Antibody Fv designs against the exodeoxyribonuclease 7 small subunit

A helical arginine stood out among the many acidic side chains of the site on this target, the exodeoxyribonuclease 7 small subunit from a Dehalococcoidia bacterium. All structures and binding outcomes here were computed, and none was measured.

Target sequence: MQEESKTDDEFKDLTFEQALEQLEETVRAMEAGELSLQETTALFERGMRLANYCGDVLSKAELKITQIQTAYGESPEPADAEPF

Starting antibody Fv: VH: DVQLQESGPSLVKPSQTLSLTCSVTGDSITNDDWSWIRKFPGNRLEYMGFVDDSGDATYNPSLKSRISITRDTSKNQYYLDLNSVTTEDTATYYCANGSLEYWGQGTLVTVSA VL: DIVLTQSPATLSVTPGNSVSLSCRASQSVYSFLHWYQQKSHESPRLLIKYANVRVSGIPSRFSGSGSGTDFTLSINSVETEDFGMYFCQQDLLPFYTFGGGTKLEIK

Here is the predicted structure of the unmutated complex.
Amino acid sequence: MQEESKTDDEFKDLTFEQALEQLEETVRAMEAGELSLQETTALFERGMRLANYCGDVLSKAELKITQIQTAYGESPEPADAEPF
Amino acid sequence: DVQLQESGPSLVKPSQTLSLTCSVTGDSITNDDWSWIRKFPGNRLEYMGFVDDSGDATYNPSLKSRISITRDTSKNQYYLDLNSVTTEDTATYYCANGSLEYWGQGTLVTVSA
Amino acid sequence: DIVLTQSPATLSVTPGNSVSLSCRASQSVYSFLHWYQQKSHESPRLLIKYANVRVSGIPSRFSGSGSGTDFTLSINSVETEDFGMYFCQQDLLPFYTFGGGTKLEIK
């Protein structure tokens, strides 16, 4: 389920560090208390969207690292070091 | 490239229902929350409410008994109904997405006898 | 409701000079504070989100700062196209609120 979402547009101008800061602030706002059920739900949903965005950025970074490793002609096979 | 456009009457009589349509192009309305905002004479902005990506609406408590926000996903439109209007409801009405990044052009609605 | 108080209400400036616009929140909104520009007969235009993140395509002369309750929009070397209304808006909690606006006008 990696389709377009409001999460992608909503945070597109944020770096990973900025989005993580927003996630931390969202958690602090929920911890401050005195929120209605509606307000708590809204903050929780924002936190989930921020967490998903951070996860997507990390996944793209992992893919890029893998592409670099592949471009440098990695070792033939990690699993078959001892064919005998 | 999301685009929004308000449509509806520019004049409504007191005690009637103000009904506006927002037509959305460039994305499906199931992919975001969709808001109504109004700007009164004198430049005061008021957030009226929104309909979420599941079709559930949330309203500003100041309007809760008078306001309804609905959508029609087959037409890619969402709607504002404001009941029992008075001259104090005269404003420019805007539709916008949930993060308030994309706005319609606004439509002036005058409530006058 | 979270009340946002903007000052000054009107700011007169000669093009080329720099200005700062203030927004104060009645309670902490952390960094969930956004800045809009609205010129005559136009819809609001998002300039800065999350206190200090400039939206793509917004000139670098616009910048935002602050957190919690005190926020500032700075415009370095104001240009003639910058005149108009500026609003702050919070979205920490569901019923978003706007400041009363600052009118930036030519001196």
């Amino acid at each position: 389920m990696q389709e377009e979402s409001k999460t992608d547009d909503e945070f597109k101008d944020l770096t990973f560090e900025q989005a993580l800061e927003q996630l931390e602030e969202t958690v602090r706002a929920m911890e401050a208390g005195e929120l209605s059920l509606q307000e708590t739900t809204a903050l929780f949903e924002r936190g989930m969207r921020l967490a998903n965005y951070c996860g997507d950025v990390l996944s793209k970074a992992e893919l890029k690292i893998t592409q670099i490793q592949t471009a440098y002609g990695e070792s033939p096979e990690p699993a078959d070091a001892e064919p005998f | 490239d999301v685009q929004l456009q308000e449509s509806g009457p520019s004049l409504v009589k007191p005690s009637q229902t103000l009904s506006l349509t927002c037509s959305v192009t460039g994305d499906s309305i199931t992919n975001d929350d969709w808001s109504w905002i109004r700007k009164f004479p004198g430049n005061r902005l008021e957030y009226m409410g929104f309909v979420d990506d599941s079709g559930d609406a949330t309203y500003n408590p100041s309007l809760k008994s008078r306001i309804s926000i609905t959508r029609d996903t087959s037409k890619n439109q969402y709607y504002l109904d404001l009941n029992s209007v008075t001259t104090e409801d005269t404003a420019t009405y805007y539709c916008a997405n949930g993060s308030l990044e994309y706005w319609g052009q606004g439509t002036l609605v005058t409530v006058s006898a | 409701d979270i009340v946002l108080t903007q000052s000054p209400a009107t700011l007169s400036v000669t093009p080329g000079n720099s200005v700062s616009l203030s927004c104060r929140a009645s309670q902490s909104v952390y960094s969930f504070l956004h800045w809009y520009q609205q010129k005559s007969h136009e819809s609001p235009r998002l300039l800065i989100k999350y206190a200090n993140v400039r939206v793509s395509g917004i000139p670098s002369r616009f910048s935002g700062s602050g957190s919690g309750t005190d926020f500032t929009l700075s415009i370095n070397s104001v240009e003639t196209e910058d005149f108009g209304m500026y609003f702050c808006q919070q979205d920490l909690l569901p019923f978003y609120t706007f400041g009363g606006g600052t009118k930036l006008e030519i001196k």

Residues were numbered sequentially along each chain, and the arginine was target Arg46. Each design was made from and compared with the reference, the best design up to that point, which at first was the starting Fv.

The first design changed light-chain serine 31 to threonine and phenylalanine 95 to asparagine. The serine had hydrogen-bonded to target Glu25, and the phenylalanine had rested on target Gln38. The design ranked about the same and was not kept. Threonine bonded to target Gln22 instead and asparagine made no lasting contact, suggesting that the aromatic ring was dispensable.

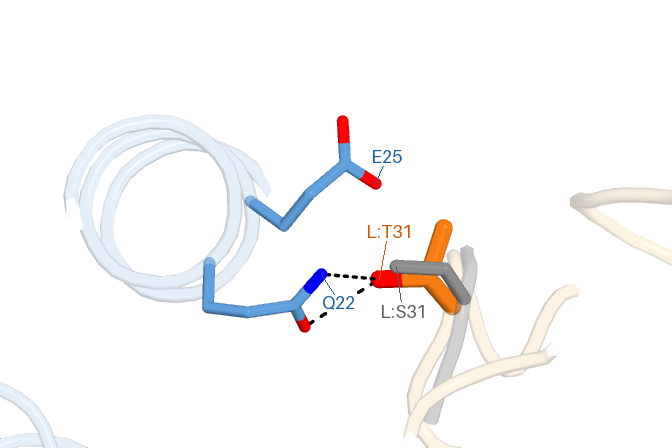
Light-chain serine 31 to threonine near target Gln22 and Glu25, with the old side chain gray, the new one orange and target residues blue. The close-ups each come from a single predicted structure, whose polar contacts are dashed; the description keeps to bonds found in a majority of the models.

Next came light-chain tyrosine 30 to arginine and leucine 92 to tyrosine. Tyr30 had lain across target Glu25, Arg28 and Ala29, while Leu92 had only grazed target Ala29, Leu43 and Arg46. This was a far poorer predicted binder, with no reliable placement on the target. A positive charge beside target Arg28, or extra bulk at 92, may have been responsible.

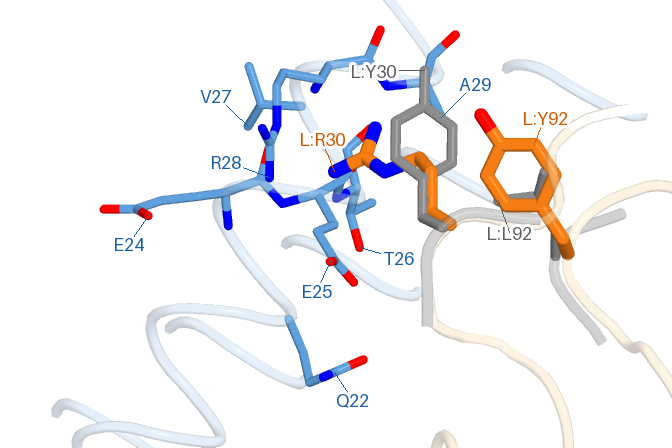
Light-chain tyrosine 30 to arginine and leucine 92 to tyrosine, overlaid on the reference pose near target Glu25, Arg28 and Ala29.

Heavy-chain aspartate 33 to alanine was paired with light-chain tyrosine 50 to arginine. The aspartate had formed a salt bridge with target Lys6, and the tyrosine had packed against target Leu14 and Gln22. The pair ranked far worse and gave no dependable pose. Losing either the charge pair or the ring's cover over the leucine could explain this.

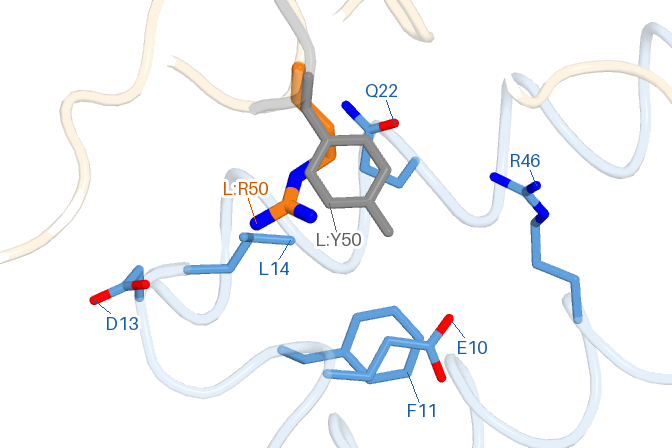
Light-chain tyrosine 50 to arginine, overlaid on the reference pose near target Leu14 and Gln22.

Another design took heavy-chain aspartate 32 to glutamate, where it touched target Lys6, and light-chain tyrosine 30 to leucine, over target Glu25, Arg28 and Ala29. It ranked worse. The glutamate still touched Lys6 but approached the like charge of target Asp9. Leucine reached only Glu25, and light-chain Phe32 lost its packing on target Glu25 and Thr26. Both repulsion and thinner coverage of the helix were plausible causes.

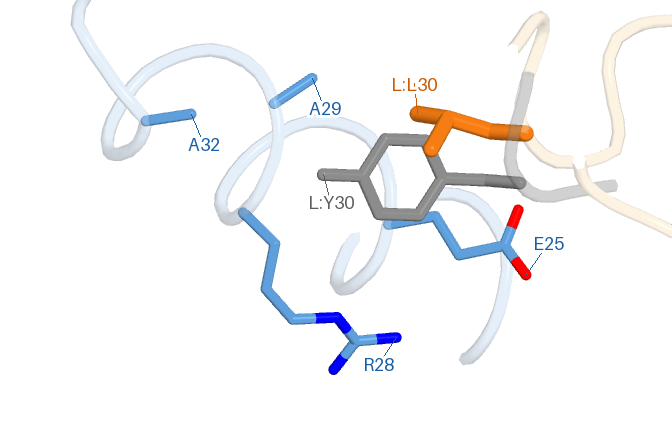
Light-chain tyrosine 30 to leucine beside target Glu25, Arg28 and Ala29.

Light-chain serine 31 to threonine returned, now with phenylalanine 32 to isoleucine. The serine had bonded to target Glu25, and the ring had contacted target Gln22, Glu25, Thr26 and Arg46. The result was a much poorer predicted binder that could not be placed with confidence. Because the threonine had been tolerated earlier, loss of the flat ring was the likelier cause.

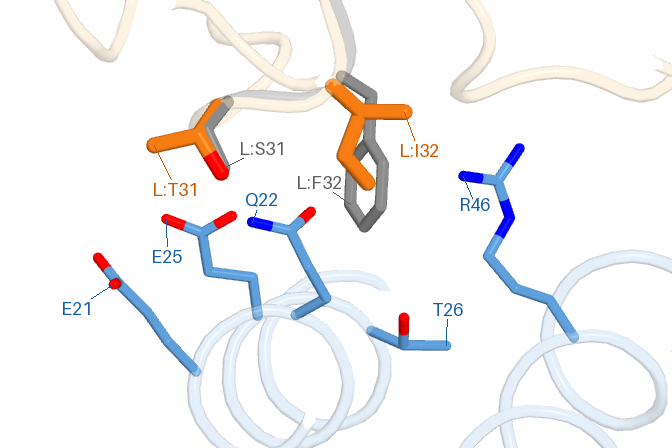
Light-chain serine 31 to threonine and phenylalanine 32 to isoleucine, overlaid on the reference pose near target Gln22, Glu25, Thr26 and Arg46.

Light-chain valine 55 to tyrosine and leucine 92 to tryptophan altered two marginal contacts, the first with target Asp13 and the second with target Ala29, Leu43 and Arg46. The design ranked far worse, and its pose was uncertain. Both designs with an aromatic residue at 92 had fared badly, hinting at limited room, although neither tested it alone.

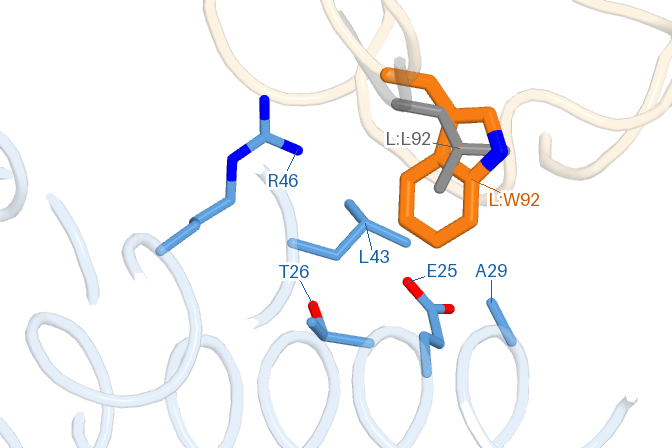
Light-chain leucine 92 to tryptophan near target Ala29, Leu43 and Arg46.

The next edits were light-chain aspartate 91 to isoleucine and proline 94 to isoleucine. Asp91 had held target Arg46 through a salt bridge and a backbone hydrogen bond, and Pro94 had touched target Glu39 and Ala42. This design was a better predicted binder and became the reference. Ile91 kept the backbone bond and packed against the arginine, while Ile94 lay on target Gln38. Arginine offers nonpolar surface as well as charge, and covering it may have been worth more than the salt bridge, though the two edits shared the credit.

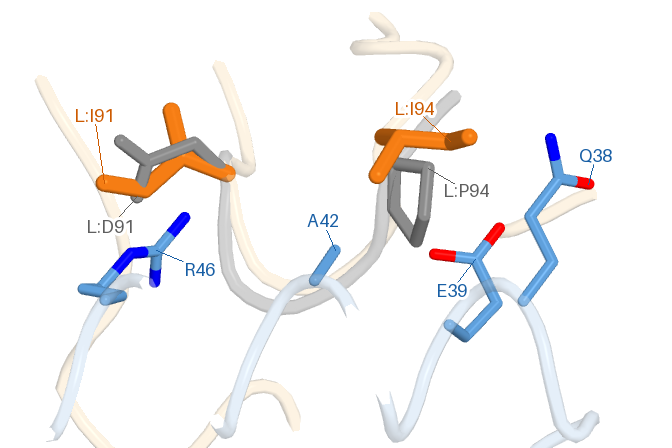
Light-chain aspartate 91 to isoleucine and proline 94 to isoleucine with target Gln38, Glu39, Ala42 and Arg46.

Heavy-chain serine 99 to threonine came with glutamate 101 to isoleucine. The serine had touched target Glu10, and the glutamate had paired with target Lys12 while sitting close to target Asp13. The design ranked better, and both edits were carried into the new reference. Thr99 stayed on Glu10, Ile101 packed on target Asp9, and light-chain Tyr50 gained contact with target Phe11. Removing a negative charge from this acidic neighborhood probably helped, but the threonine may also have contributed.

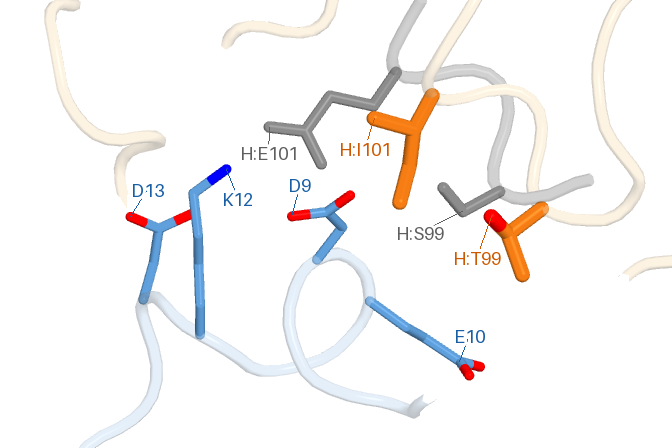
Heavy-chain serine 99 to threonine and glutamate 101 to isoleucine among target Asp9, Glu10, Lys12 and Asp13.

Light-chain valine 53 to threonine, against target Asp13 and Leu14, was combined with light-chain isoleucine 91 to leucine, against target Arg46. The ranking was essentially unchanged, so the reference stayed. Both replacements kept their predecessors' contacts, suggesting that similarly sized side chains could do the same work.

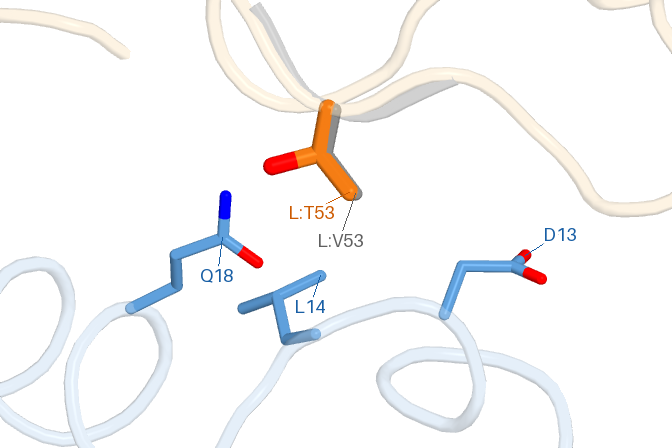
Light-chain valine 53 to threonine beside target Asp13 and Leu14.

Heavy-chain threonine 99 to alanine and light-chain phenylalanine 32 to glutamate followed. The threonine had rested on target Glu10, and the ring on target Glu25 and Thr26. This design ranked far worse. Alanine still touched Glu10. The glutamate formed a salt bridge with target Arg46 but sat near Glu25, so repulsion and lost ring packing probably outweighed the new charge pair.

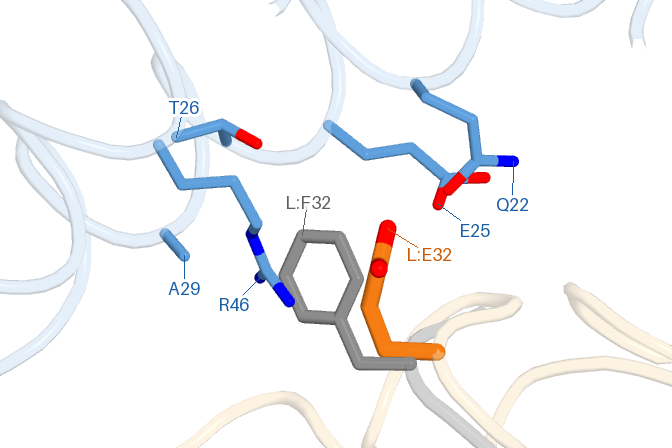
Light-chain phenylalanine 32 to glutamate near target Glu25, Thr26 and Arg46.

Heavy-chain asparagine 31 to serine was tried with light-chain isoleucine 91 to aspartate. The asparagine had made a backbone hydrogen bond to target Ser5, and the isoleucine had packed on target Arg46. The outcome was a poorer predicted binder. Serine only brushed target Gln2 and Lys6, and aspartate restored the original salt bridge. Either the lost hydrogen bond or the lost nonpolar packing could have been the cost.

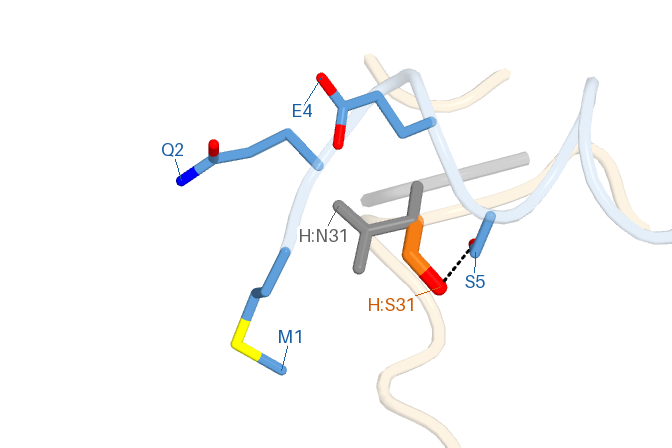
Heavy-chain asparagine 31 to serine near target Gln2 and Ser5.

Heavy-chain asparagine 31 to serine, at the contact with target Ser5, was then paired with light-chain arginine 54 to leucine, which changed a residue at the fringe of target Asp13. The design ranked level with the reference and was not adopted. Serine again lost the hydrogen bond, and leucine remained peripheral. This pointed to light-chain Asp91 as the likely liability in the previous design.

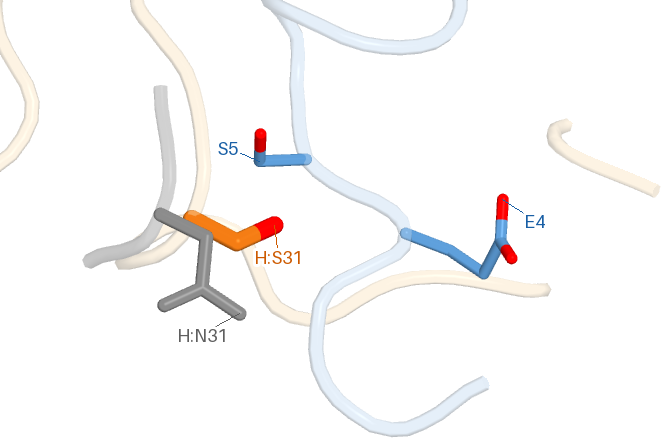
Heavy-chain asparagine 31 to serine beside target Glu4 and Ser5.

A further design changed light-chain lysine 49 to tyrosine and arginine 54 to histidine. Lys49, a framework residue, had bonded to the backbone of target Asp9 and Glu10 and formed a salt bridge with target Asp13, which Arg54 scarcely reached. It ranked far worse. The Fv took a different pose, with Tyr49 on target Ile65, Ile68 and Gln69 and His54 without a stable contact. Since Arg54 had been replaceable before, the lysine appeared to be the anchor.

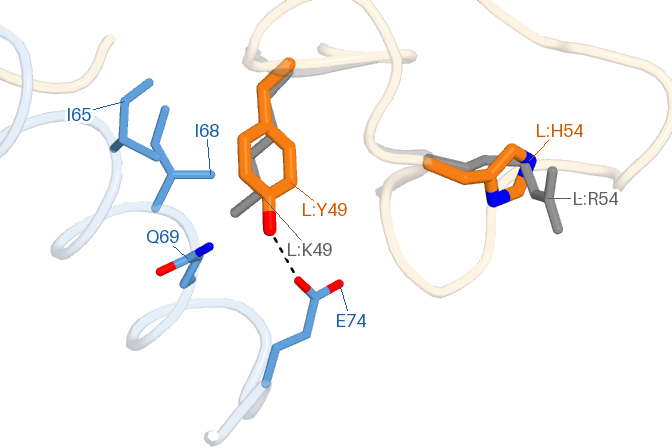
Light-chain lysine 49 to tyrosine and arginine 54 to histidine, with the reference binder overlaid on this design's pose near target Ile65, Ile68 and Gln69.

Light-chain phenylalanine 32 to lysine and tyrosine 50 to serine replaced one ring on target Glu25 and Thr26 and another on target Phe11, Leu14 and Gln22. The design was a far poorer predicted binder and had no trustworthy pose. Neither a flexible charged chain nor a small hydroxyl was likely to replace such broad packing.

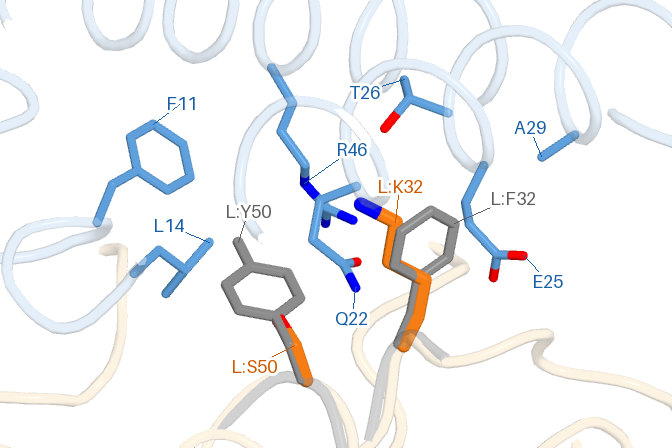
Light-chain phenylalanine 32 to lysine and tyrosine 50 to serine, overlaid on the reference pose near target Phe11, Leu14, Glu25 and Thr26.

Heavy-chain aspartate 32 to serine accompanied light-chain leucine 93 to isoleucine. The aspartate by then had no persistent target contact, and the leucine lay on target Glu39. The design ranked worse. Serine remained out of contact, while isoleucine kept Glu39 and added target Leu35. However, light-chain Tyr30 left target Arg28 and light-chain Ile94 left target Gln38, so the altered branching may have disturbed the neighboring fit.

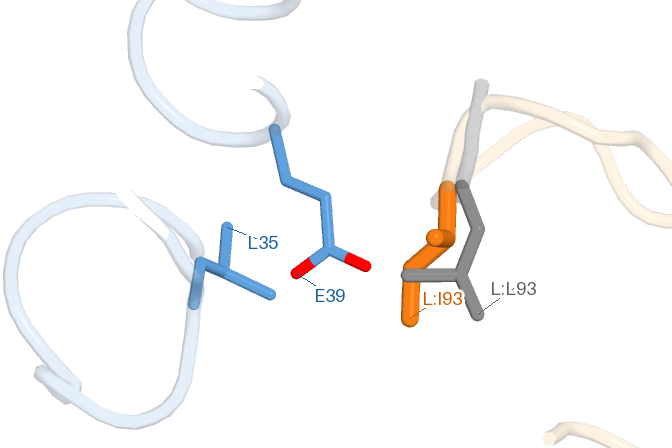
Light-chain leucine 93 to isoleucine with target Leu35 and Glu39.

Heavy-chain aspartate 32 to threonine, at that same unengaged position, was joined to light-chain phenylalanine 32 to lysine, over target Glu25 and Thr26. It ranked far worse, with no convincing placement. Even with light-chain Tyr50 intact, a positive charge near Glu25 did not seem to compensate for the ring, perhaps partly because target Arg46 was also close.

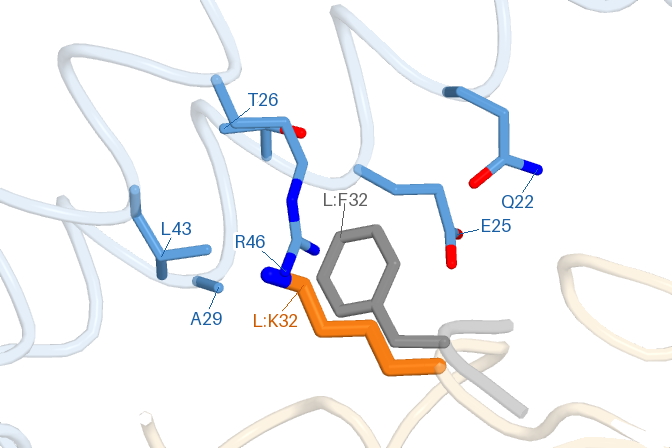
Light-chain phenylalanine 32 to lysine, overlaid on the reference pose near target Glu25, Thr26 and Arg46.

Heavy-chain threonine 99 to isoleucine, on target Glu10, was tested with light-chain phenylalanine 32 to leucine, on target Glu25 and Thr26. This was a poorer predicted binder. Isoleucine kept its contact, but leucine only skimmed target Gln22 and Arg46, and light-chain Tyr30 lost target Arg28. Hydrophobicity alone seemed insufficient at light-chain position 32.

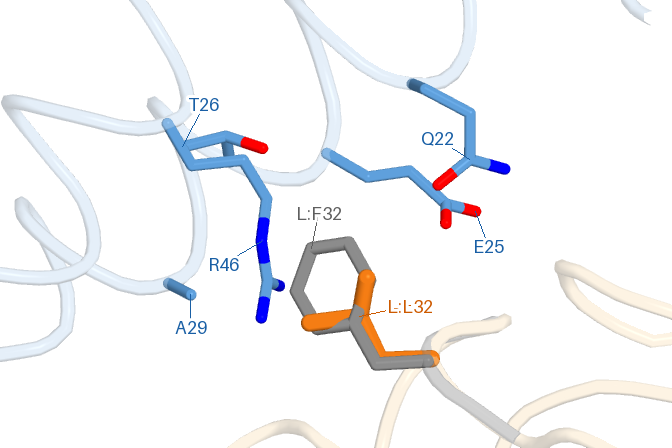
Light-chain phenylalanine 32 to leucine near target Gln22, Glu25, Thr26 and Arg46.

The best design overall carried light-chain aspartate 91 to isoleucine and proline 94 to isoleucine, plus heavy-chain serine 99 to threonine and glutamate 101 to isoleucine. It ranked far better than the start, and its predicted interface was moderately confident.

Final Fv: VH: DVQLQESGPSLVKPSQTLSLTCSVTGDSITNDDWSWIRKFPGNRLEYMGFVDDSGDATYNPSLKSRISITRDTSKNQYYLDLNSVTTEDTATYYCANGTLIYWGQGTLVTVSA VL: DIVLTQSPATLSVTPGNSVSLSCRASQSVYSFLHWYQQKSHESPRLLIKYANVRVSGIPSRFSGSGSGTDFTLSINSVETEDFGMYFCQQILLIFYTFGGGTKLEIK

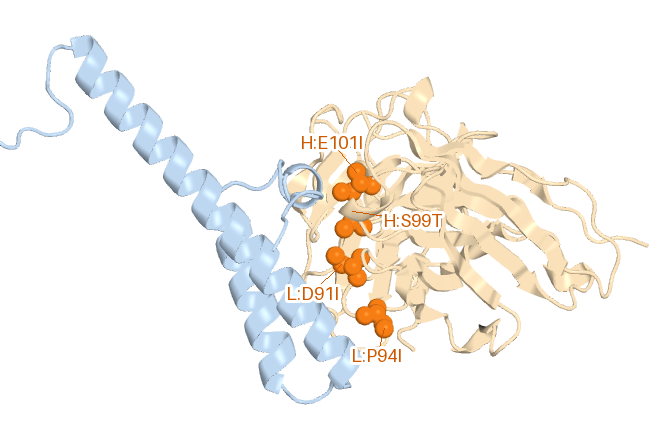
The final complex, with the target pale blue, the binder pale orange and side chains that differ from the start as orange spheres.

The predictions favored a binder carried mainly by its light chain, although the paired edits left individual contributions as inferences. They favored aromatic rings at light-chain Tyr30 and Phe32 along the target helix from Glu25 to Ala29, and at light-chain Tyr50 over target Phe11, Leu14 and Gln22. Light-chain Lys49 supplied a positive charge for target Asp13 and bonds to the nearby backbone. Isoleucine or leucine at light-chain 91 suited target Arg46, with light-chain Leu93 and Ile94 covering target Glu39 and Gln38. Uncharged heavy-chain Thr99 and Ile101 suited target Glu10 and Asp9.

The predictions argued against replacing those rings or the lysine, putting large aromatics at light-chain 92, and placing carboxylates beside the target's acidic residues. At this site they tended to favor close packing over salt bridges to target Arg46 or Lys12.